User: How can a nanobody grip a surface that mixes exposed aromatic and aliphatic side chains with charged ones, and that runs from strands onto a helix? The target is a Bifidobacterium type II toxin-antitoxin system HicB family antitoxin.

Target sequence: MKKLKKIKAICRRSDNWWAIEVPEIPGLYTQARRLDQVEDEVRDAARMLGVAPIEIQIDVRIDDDTRQMVDELFAKRTEARKAQEEASRLTRSAVVALRGKGLTVRDVEAMTGVSPQRVSALQHA

Starting nanobody: QVQLVESGGGLVQAGGSLRLSCAASGFTSPIKSMAWYRQAPGKEREWVAAILTKTDFTKYADSVKGRFTISRDNAKNTVYLQMNSLKPEDTAVYYCYVRSSSSYWGQGTQVTVSA

The predicted pose of the binder on its target:
């Protein structure tokens, strides 16, 4: 069984099915009704051709306007996740600094919106 | 019992044409894809063309694009390979490949293209 580290499954919509091609495995052309079936379908088709891919990237090919919309959605979700991670780091730093200045857990809550229970948890972590 | 019956091979001069057929029978699960592969003496088996049963998707190896056409007859579960402008390097045993819940290979049909 030949192993491949990373392959791309290119999915195109036609007649209520997804046509799937994998350029890295010549002759791997198959189909699935739903995108969530693509990975298993590709692994099964590859096995029958004597290939075992490790990682499969799903590349959905759709019209440019829809692609742009989906790309923008994920970009905004990534920005939000990163912003939340940064806010969490700043929250811990602020709690530690304020408690170090002698402010009560209730004062820290008033300043940061962090509950007294969470203020205590962040100090003793 | 699954059977694949290939036909249409033979000897042809360069520039000529051949039409291969593969009749598939005995399948209990829906056929997902049908394809042609070939193997020249001393070489690895290589993919030539594929067709899907639920979409209009067909695909060809670069070496045969524009010269070969894969098609199928849905009513007969038969796949065809029309080979035009044949070259000596197309000389090989051609195999039918059919995938359903399992995969199946035909016995092969010899295509020989003389200079």
């Amino acid at each position: 069984m030949k192993k491949l580290k990373k392959i791309k499954a290119i999915c195109r919509r036609s007649d209520n099915w997804w046509a799937i091609e994998v350029p890295e495995i010549p002759g791997l052309y198959t189909q699935a009704r739903r995108l969530d079936q693509v990975e298993d379908e590709v692994r099964d088709a590859a096995r029958m051709l004597g290939v075992a891919p490790i990682e499969i990237q799903i590349d959905v090919r759709i019209d440019d306007d829809t692609r742009q919309m989906v790309d923008e959605l994920f970009a905004k979700r990534t920005e939000a996740r990163k912003a939340q991670e940064e806010a969490s780091r700043l929250t811990r730093s602020a709690v530690v600094a304020l408690r170090g200045k002698g402010l009560t857990v209730r004062d820290v809550e008033a300043m940061t919106g962090v509950s007294p229970q969470r203020v205590s948890a962040l100090q003793h972590a | 019992q699954v059977q694949l019956v290939e036909s249409g091979g033979g000897l042809v001069q360069a520039g000529g044409s051949l039409r291969l057929s593969c009749a598939a029978s005995g399948f209990t699960s829906p056929i997902k894809s049908m394809a042609w592969y070939r193997q020249a003496p001393g070489k690895e088996r290589e993919w030539v063309a594929a067709i899907l049963t639920k979409t209009d998707f067909t695909k060809y190896a670069d070496s045969v694009k524009g010269r070969f056409t894969i098609s199928r007859d849905n009513a007969k579960n038969t796949v065809y390979l029309q080979m035009n402008s044949l070259k000596p390097e197309d000389t090989a045993v051609y195999y039918c490949y059919v995938r359903s819940s399992s995969s199946y290979w035909g016995q092969g049909t010899q295509v020989t293209v003389s200079a």

Expert: It has to bury the greasy groups while giving the charges partners. The target's strands present Trp17, Ala19 and Tyr29 among Arg12, Glu21 and Gln31, while its helix places Glu41 and Asp44 beside Met48 and Leu49. Numbering is sequential along each chain, without an antibody scheme. All structures and binding effects here are computed, not measured.

User: With the starting nanobody as the reference, would Leu52Thr and Lys54Met make a stronger or weaker binder?

Expert: Weaker, by prediction. In CDR2, Leu52 lies against the target's Ala19, Tyr29, Thr30 and Gln31, but threonine reaches only Tyr29 and Thr30. Met54 still touches the target's Trp17 and Gln31, without the backbone hydrogen bond to Gln31. Either loss could loosen the loop.

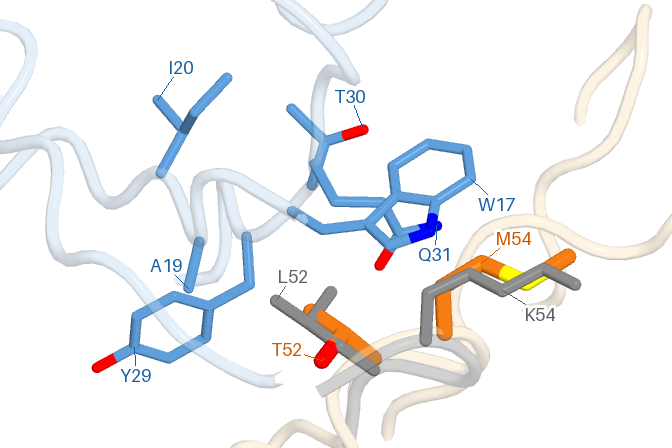
Leu52Thr and Lys54Met near target Trp17, Tyr29 and Gln31, with old side chains gray, new ones orange and target residues blue. The close-ups each come from a single predicted structure, whose polar contacts are dashed; a bond that most other predictions lack is treated as absent in the text.

User: Would you keep or drop a candidate with Tyr97Asp and Ser101Lys?

Expert: Either way; predicted binding hardly shifts, and the reference stays. In CDR3, Asp97 gives up the target's Leu49, while Lys101 gains a backbone hydrogen bond to its Arg47. The binder's Arg99 trades bonds with target Thr30 and Glu41 for one to the Gly27 backbone. Gains and losses may cancel.

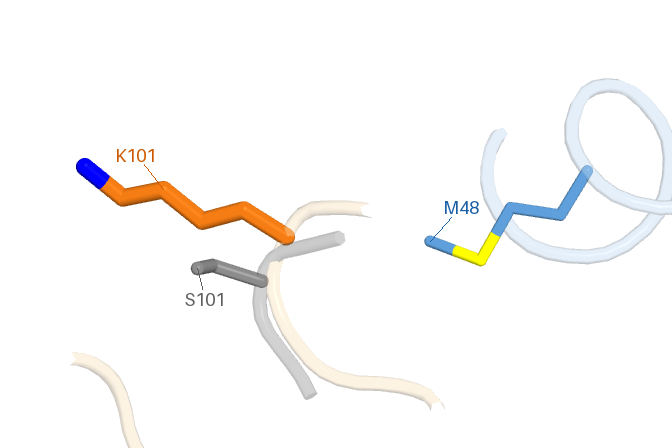
Ser101Lys beside target Met48.

User: Are Tyr97Phe and Ser103Asp harmful or helpful to the complex?

Expert: Very harmful, as modelled. Phe97 slips off the target's Leu49, and the binder's Arg99 loses target Thr30 and Glu41, but the previous candidate tolerates those losses. Asp103 still meets the target's Met48, so a carboxylate against an acidic, partly greasy helix is a plausible culprit.

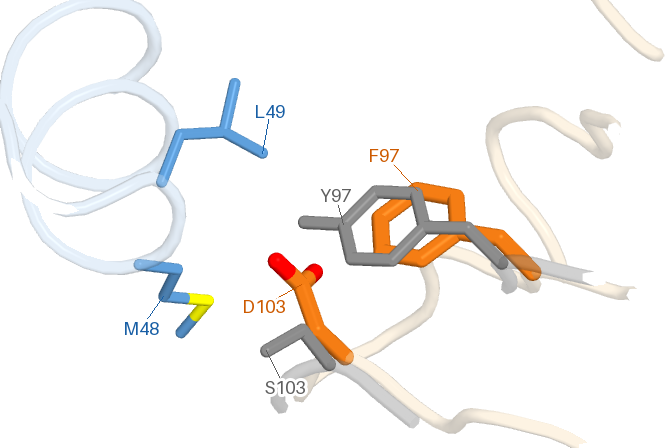
Ser103Asp and Tyr97Phe with target Met48 and Leu49.

User: Do Ala50Met and Ser101Trp strengthen or weaken binding?

Expert: They are expected to weaken it. Met50 in CDR2 rests on the target's Tyr29 as alanine does, and Trp101, like serine, only grazes its Met48. The binder's Leu52 loses target Ala19, and its Lys59 loses the salt bridge to Glu21. The added bulk may displace neighbors.

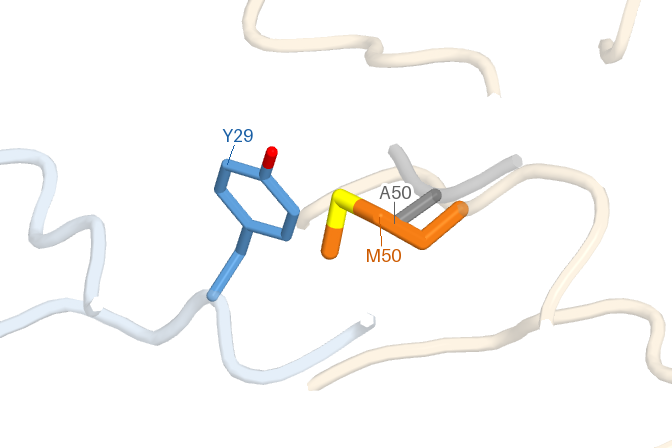
Ala50Met beside target Tyr29.

User: Keep or drop Leu52Val with Arg99Tyr?

Expert: Keep it; predicted binding improves, and this becomes the reference. Val52 retains leucine's partners with a smaller side chain. Tyr99 gives up arginine's salt bridges to the target's Glu41 and Asp44, but lies against Thr30, Ala45 and Met48 and hydrogen-bonds to Glu41 and the Ala45 backbone. A ring with a polar tip seems suited to this mixed patch, though the substitutions share the credit. In CDR1, Ser33 gains a hydrogen bond to the backbone of target Tyr29.

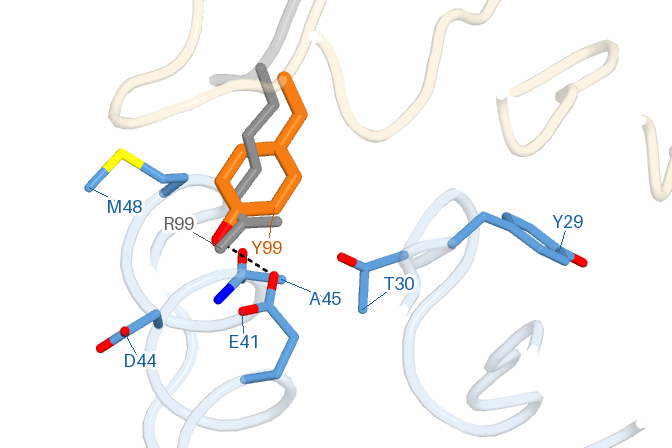
Arg99Tyr among target Thr30, Glu41, Asp44, Ala45 and Met48.

User: Would Ser33Thr and Ser102Arg help or harm?

Expert: The prediction is substantial harm. Thr33 preserves serine's contacts with the target's Tyr29, and CDR3 position 102 merely brushes its Met48 before and after. The binder's Val52 loses target Ala19, but the contacts don't explain so large a drop.

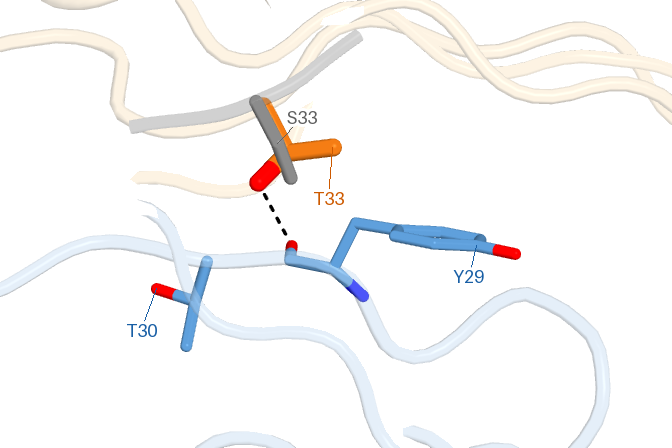
Ser33Thr near target Tyr29 and Thr30.

User: Is a candidate with Ile31Thr, Lys32Gly, Tyr97Phe and Tyr99Val stronger or weaker?

Expert: Far weaker in the prediction, with no reliable placement on the target. Ile31 in CDR1 contributes little contact, but glycine cannot replace Lys32's salt bridge to target Glu41, and valine lacks Tyr99's reach and hydroxyl. Removing both links to the helix is a likely cause.

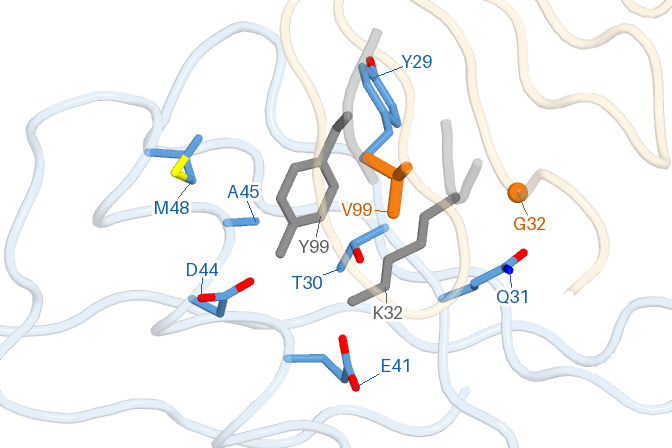
Tyr99Val and Lys32Gly with target Gln31, Glu41, Ala45 and Met48.

User: Would you keep Thr55Val, Phe57Leu, Lys59Gln and Ser102His together?

Expert: Drop them; computed binding suffers badly. In CDR2, Phe57 spans the target's Arg12, Ala19, Glu21 and Tyr29, whereas leucine scarcely reaches Ala19. Gln59 reduces the salt bridge with target Glu21 to a hydrogen bond. Val55 and His102 keep their predecessors' contacts, so the lost ring and charge are the likelier causes.

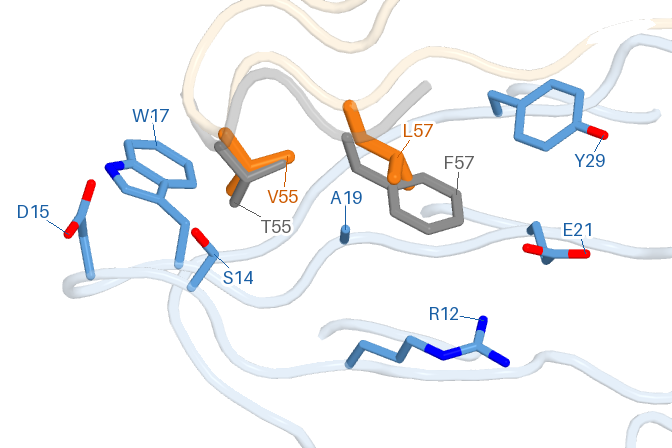
Thr55Val and Phe57Leu facing target Arg12, Trp17, Ala19, Glu21 and Tyr29.

User: Are Lys32Val, Tyr99Val, Ser102Trp and Ser103Val helpful or harmful?

Expert: Severely harmful, by prediction, and the binding position becomes uncertain. Neither Val32 nor Val99 has a polar group to offer the target's Glu41. That echoes the earlier candidate lacking Lys32 and Tyr99, although the new bulk near target Met48 could also contribute.

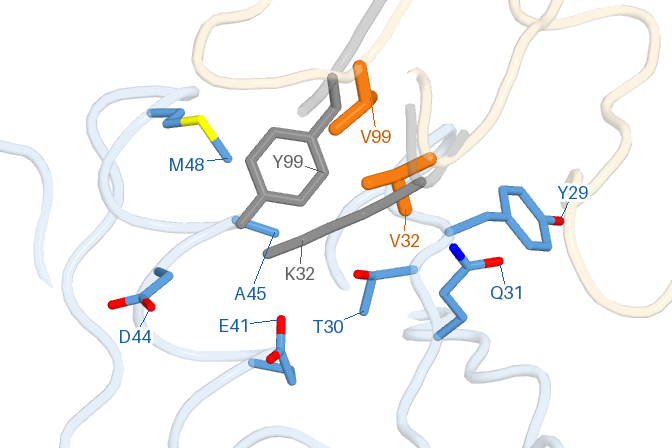
Tyr99Val and Lys32Val with target Thr30, Gln31, Glu41 and Met48.

User: Stronger or weaker with Val52Met, Phe57Tyr, Tyr99Arg and Ser103His?

Expert: Much weaker, as computed. Met52 loses the target's Ala19 and Gln31, and Tyr57 retains only Ala19. Arg99 recovers its salt bridges and His103 bonds to the backbone of target Met48, but the binder's Ser33 loses its bond to Tyr29. The longer methionine may unseat CDR2.

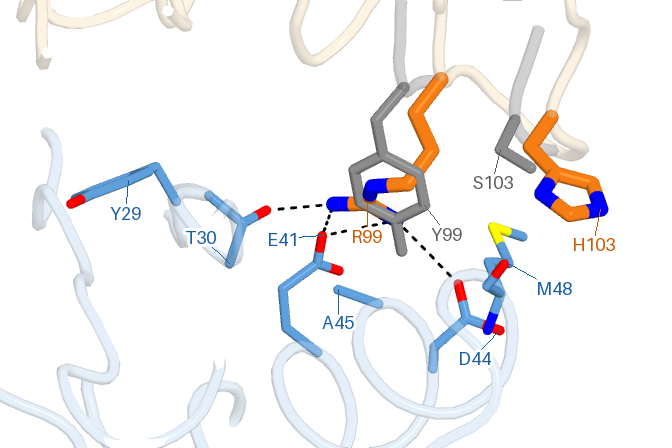
Tyr99Arg and Ser103His near target Glu41, Asp44 and Met48.

User: Keep or drop Thr53Val, Phe57Tyr, Ser102Gly and Ser103Ala?

Expert: Keep them; binding is predicted to improve, making this the reference. With Val52 in place, Tyr57 lies over the target's Arg12, Ala19 and Tyr29 and hydrogen-bonds to Arg12 and Glu21, which phenylalanine's ring cannot do. Val53 in CDR2 gives up a hydrogen bond to target Gln31. Gly102 and Ala103 keep the existing contacts with target Met48, and the binder's Tyr99 now bonds to Asp44 instead of Glu41. Tyr57's hydroxyl is an appealing explanation, but it isn't tested alone.

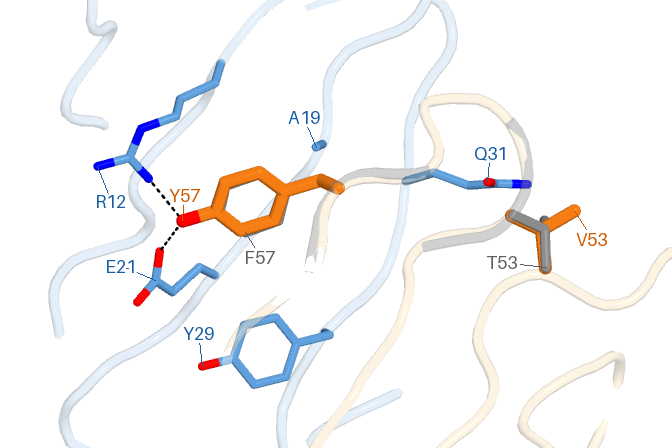
Phe57Tyr and Thr53Val with target Arg12, Glu21, Tyr29 and Gln31.

User: Do Ser33Ile and Val53Asn harm or help the complex?

Expert: They harm it greatly in the model. Ile33 touches the target's Tyr29 and Thr30 but has no hydroxyl for the Tyr29 backbone. The binder's Val52 loses Tyr29 and its Tyr99 loses Thr30, suggesting crowding. Asn53, like valine, hardly meets target Gln31.

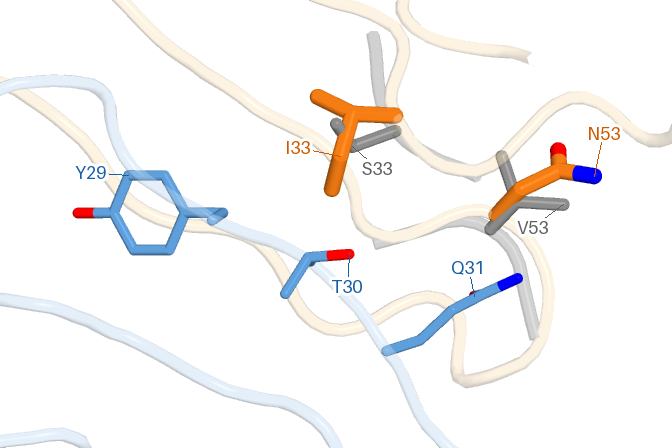
Ser33Ile and Val53Asn near target Tyr29, Thr30 and Gln31.

User: Would Lys32Asn, Val53Thr, Tyr57Asn and Lys59Tyr give a stronger or weaker binder?

Expert: A weaker one, by prediction. Asn32 hydrogen-bonds to the target's Thr30 and Glu41, and Thr53 regains its bond to Gln31. However, Asn57 touches only target Ala19, and Tyr59 leans on Glu21 and Tyr29 with no salt bridge. The new hydrogen bonds apparently cannot replace Tyr57's network and both lysine charges.

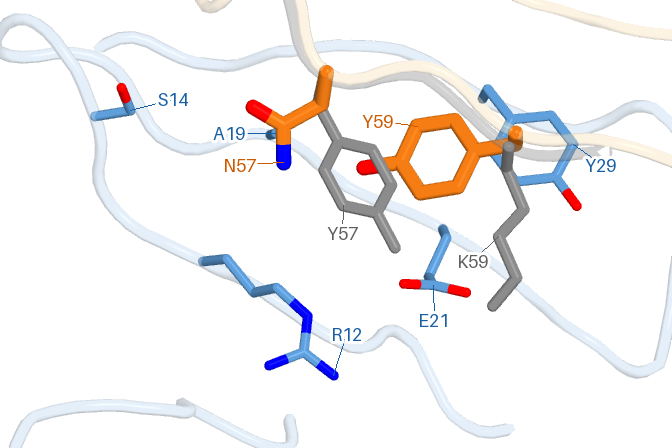
Tyr57Asn and Lys59Tyr facing target Arg12, Ala19, Glu21 and Tyr29.

User: Would you keep or drop Ser33Asp with Tyr57Ala?

Expert: Drop it; expected binding falls sharply, and no dependable complex emerges. Alanine removes the ring and hydroxyl that engage the target's Arg12 and Glu21. Aspartate would put a negative charge where serine bonds to the backbone of target Tyr29. Either could be responsible.

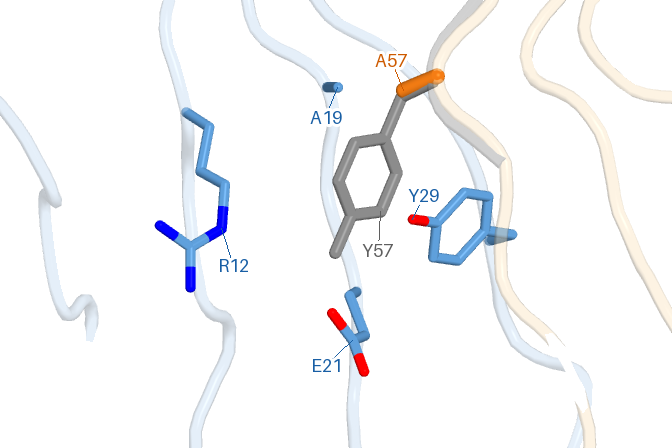
Tyr57Ala with target Arg12, Ala19, Glu21 and Tyr29.

User: Harmful or helpful: Ser33Gly, Tyr97Lys, Tyr99Phe and Gly102Tyr?

Expert: Predicted to be very harmful, with the binder's placement in doubt. Gly33 and Phe99 lack the hydroxyls that bond to the target's Tyr29 backbone and Asp44, respectively. Lys97 would bring charge toward its Leu49, and Tyr102 adds bulk near Met48. These effects can't be separated.

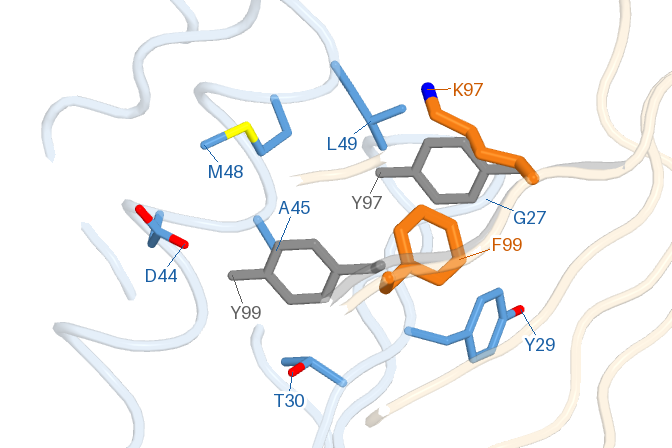
Tyr99Phe and Tyr97Lys laid onto the reference's pose, near target Asp44, Ala45, Met48 and Leu49.

User: Do Ser33Leu, Val52Met, Tyr99Arg and Gly102Gln make it stronger or weaker?

Expert: Far weaker, as modelled. Leu33 loses the hydrogen bond to the target's Tyr29 backbone, and Met52 again loses Ala19 and Gln31. Arg99 bonds to target Tyr29 and Thr30 but forms no salt bridge, while Gln102 stays peripheral. The binder's Lys54 and Thr55 also lose contacts, suggesting that larger residues near Tyr29 disturb CDR2.

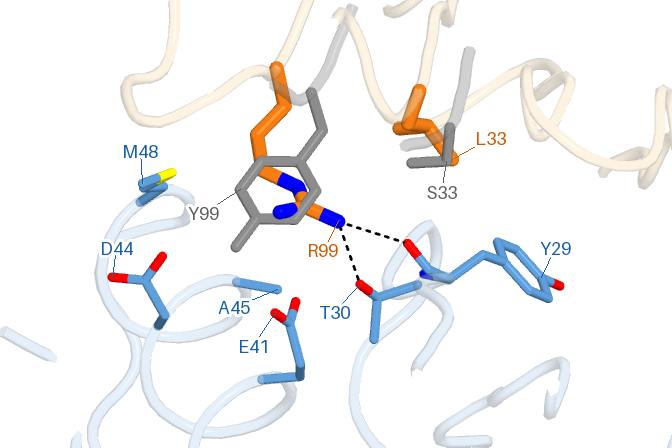
Tyr99Arg and Ser33Leu among target Tyr29, Thr30, Asp44 and Met48.

User: Keep or drop Ile31His with Gly102Met?

Expert: Either way; predicted binding is about level, and the reference stays. Before and after, these positions only skim the target's Gln31 and Met48, respectively, which probably explains the tolerance. The binder's Tyr99 loses target Asp44 at no evident cost.

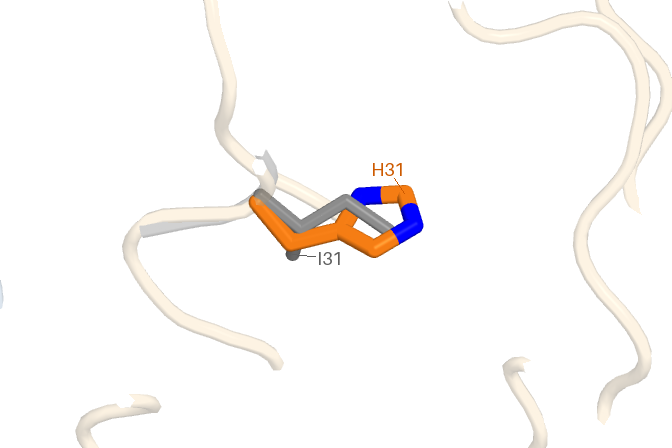
Ile31His, with no target residue close enough to draw.

User: Are Val53Thr and Lys54Leu harmful or helpful?

Expert: Markedly harmful, according to the prediction. Thr53 only grazes the target's Gln31, as valine does, and Leu54 keeps lysine's contacts with Trp17 and Gln31, including the backbone hydrogen bond. The contacts don't explain this, although both candidates that replace Lys54 with an uncharged residue fare worse.

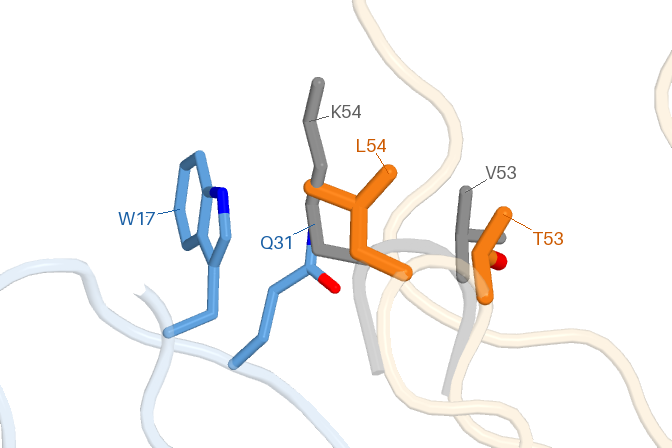
Lys54Leu and Val53Thr beside target Trp17 and Gln31.

User: Which design is best overall?

Expert: The one carrying Leu52Val, Thr53Val, Phe57Tyr, Arg99Tyr, Ser102Gly and Ser103Ala. It is predicted to bind far better than the start, with a confidently modelled interface.

Final nanobody: QVQLVESGGGLVQAGGSLRLSCAASGFTSPIKSMAWYRQAPGKEREWVAAIVVKTDYTKYADSVKGRFTISRDNAKNTVYLQMNSLKPEDTAVYYCYVYSSGAYWGQGTQVTVSA

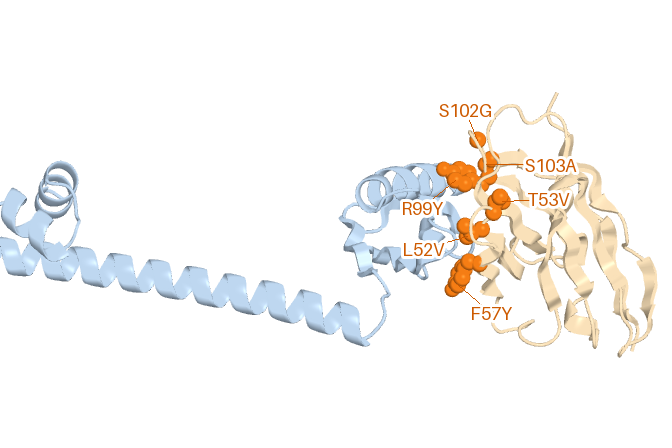
The final complex, with the target pale blue, the binder pale orange and side chains that differ from the start as orange spheres.

User: So what does this target want from a binder?

Expert: The predictions favor a close fit around the target's Tyr29, provided by the binder's Ser33 with its small hydrogen-bonding side chain, framework Trp47, small Ala50 and compact, hydrophobic Val52. On either side they favor rings with polar tips: binder Tyr57 for target Arg12 and Glu21, and binder Tyr99 for the helix around Ala45 and Met48.

They also favor keeping the binder's Lys32 and Lys59 opposite target Glu41 and Glu21, its Lys54 and Thr55 against Trp17, and a small, neutral residue at binder position 103 against Met48. Binder positions 31 and 102 accept some variation.

The changes to avoid are added bulk at binder positions 33, 50 and 52, loss of the ring at 57 or 99, and a negative charge at 33 or 103. Because every candidate combines substitutions, these preferences remain inferences.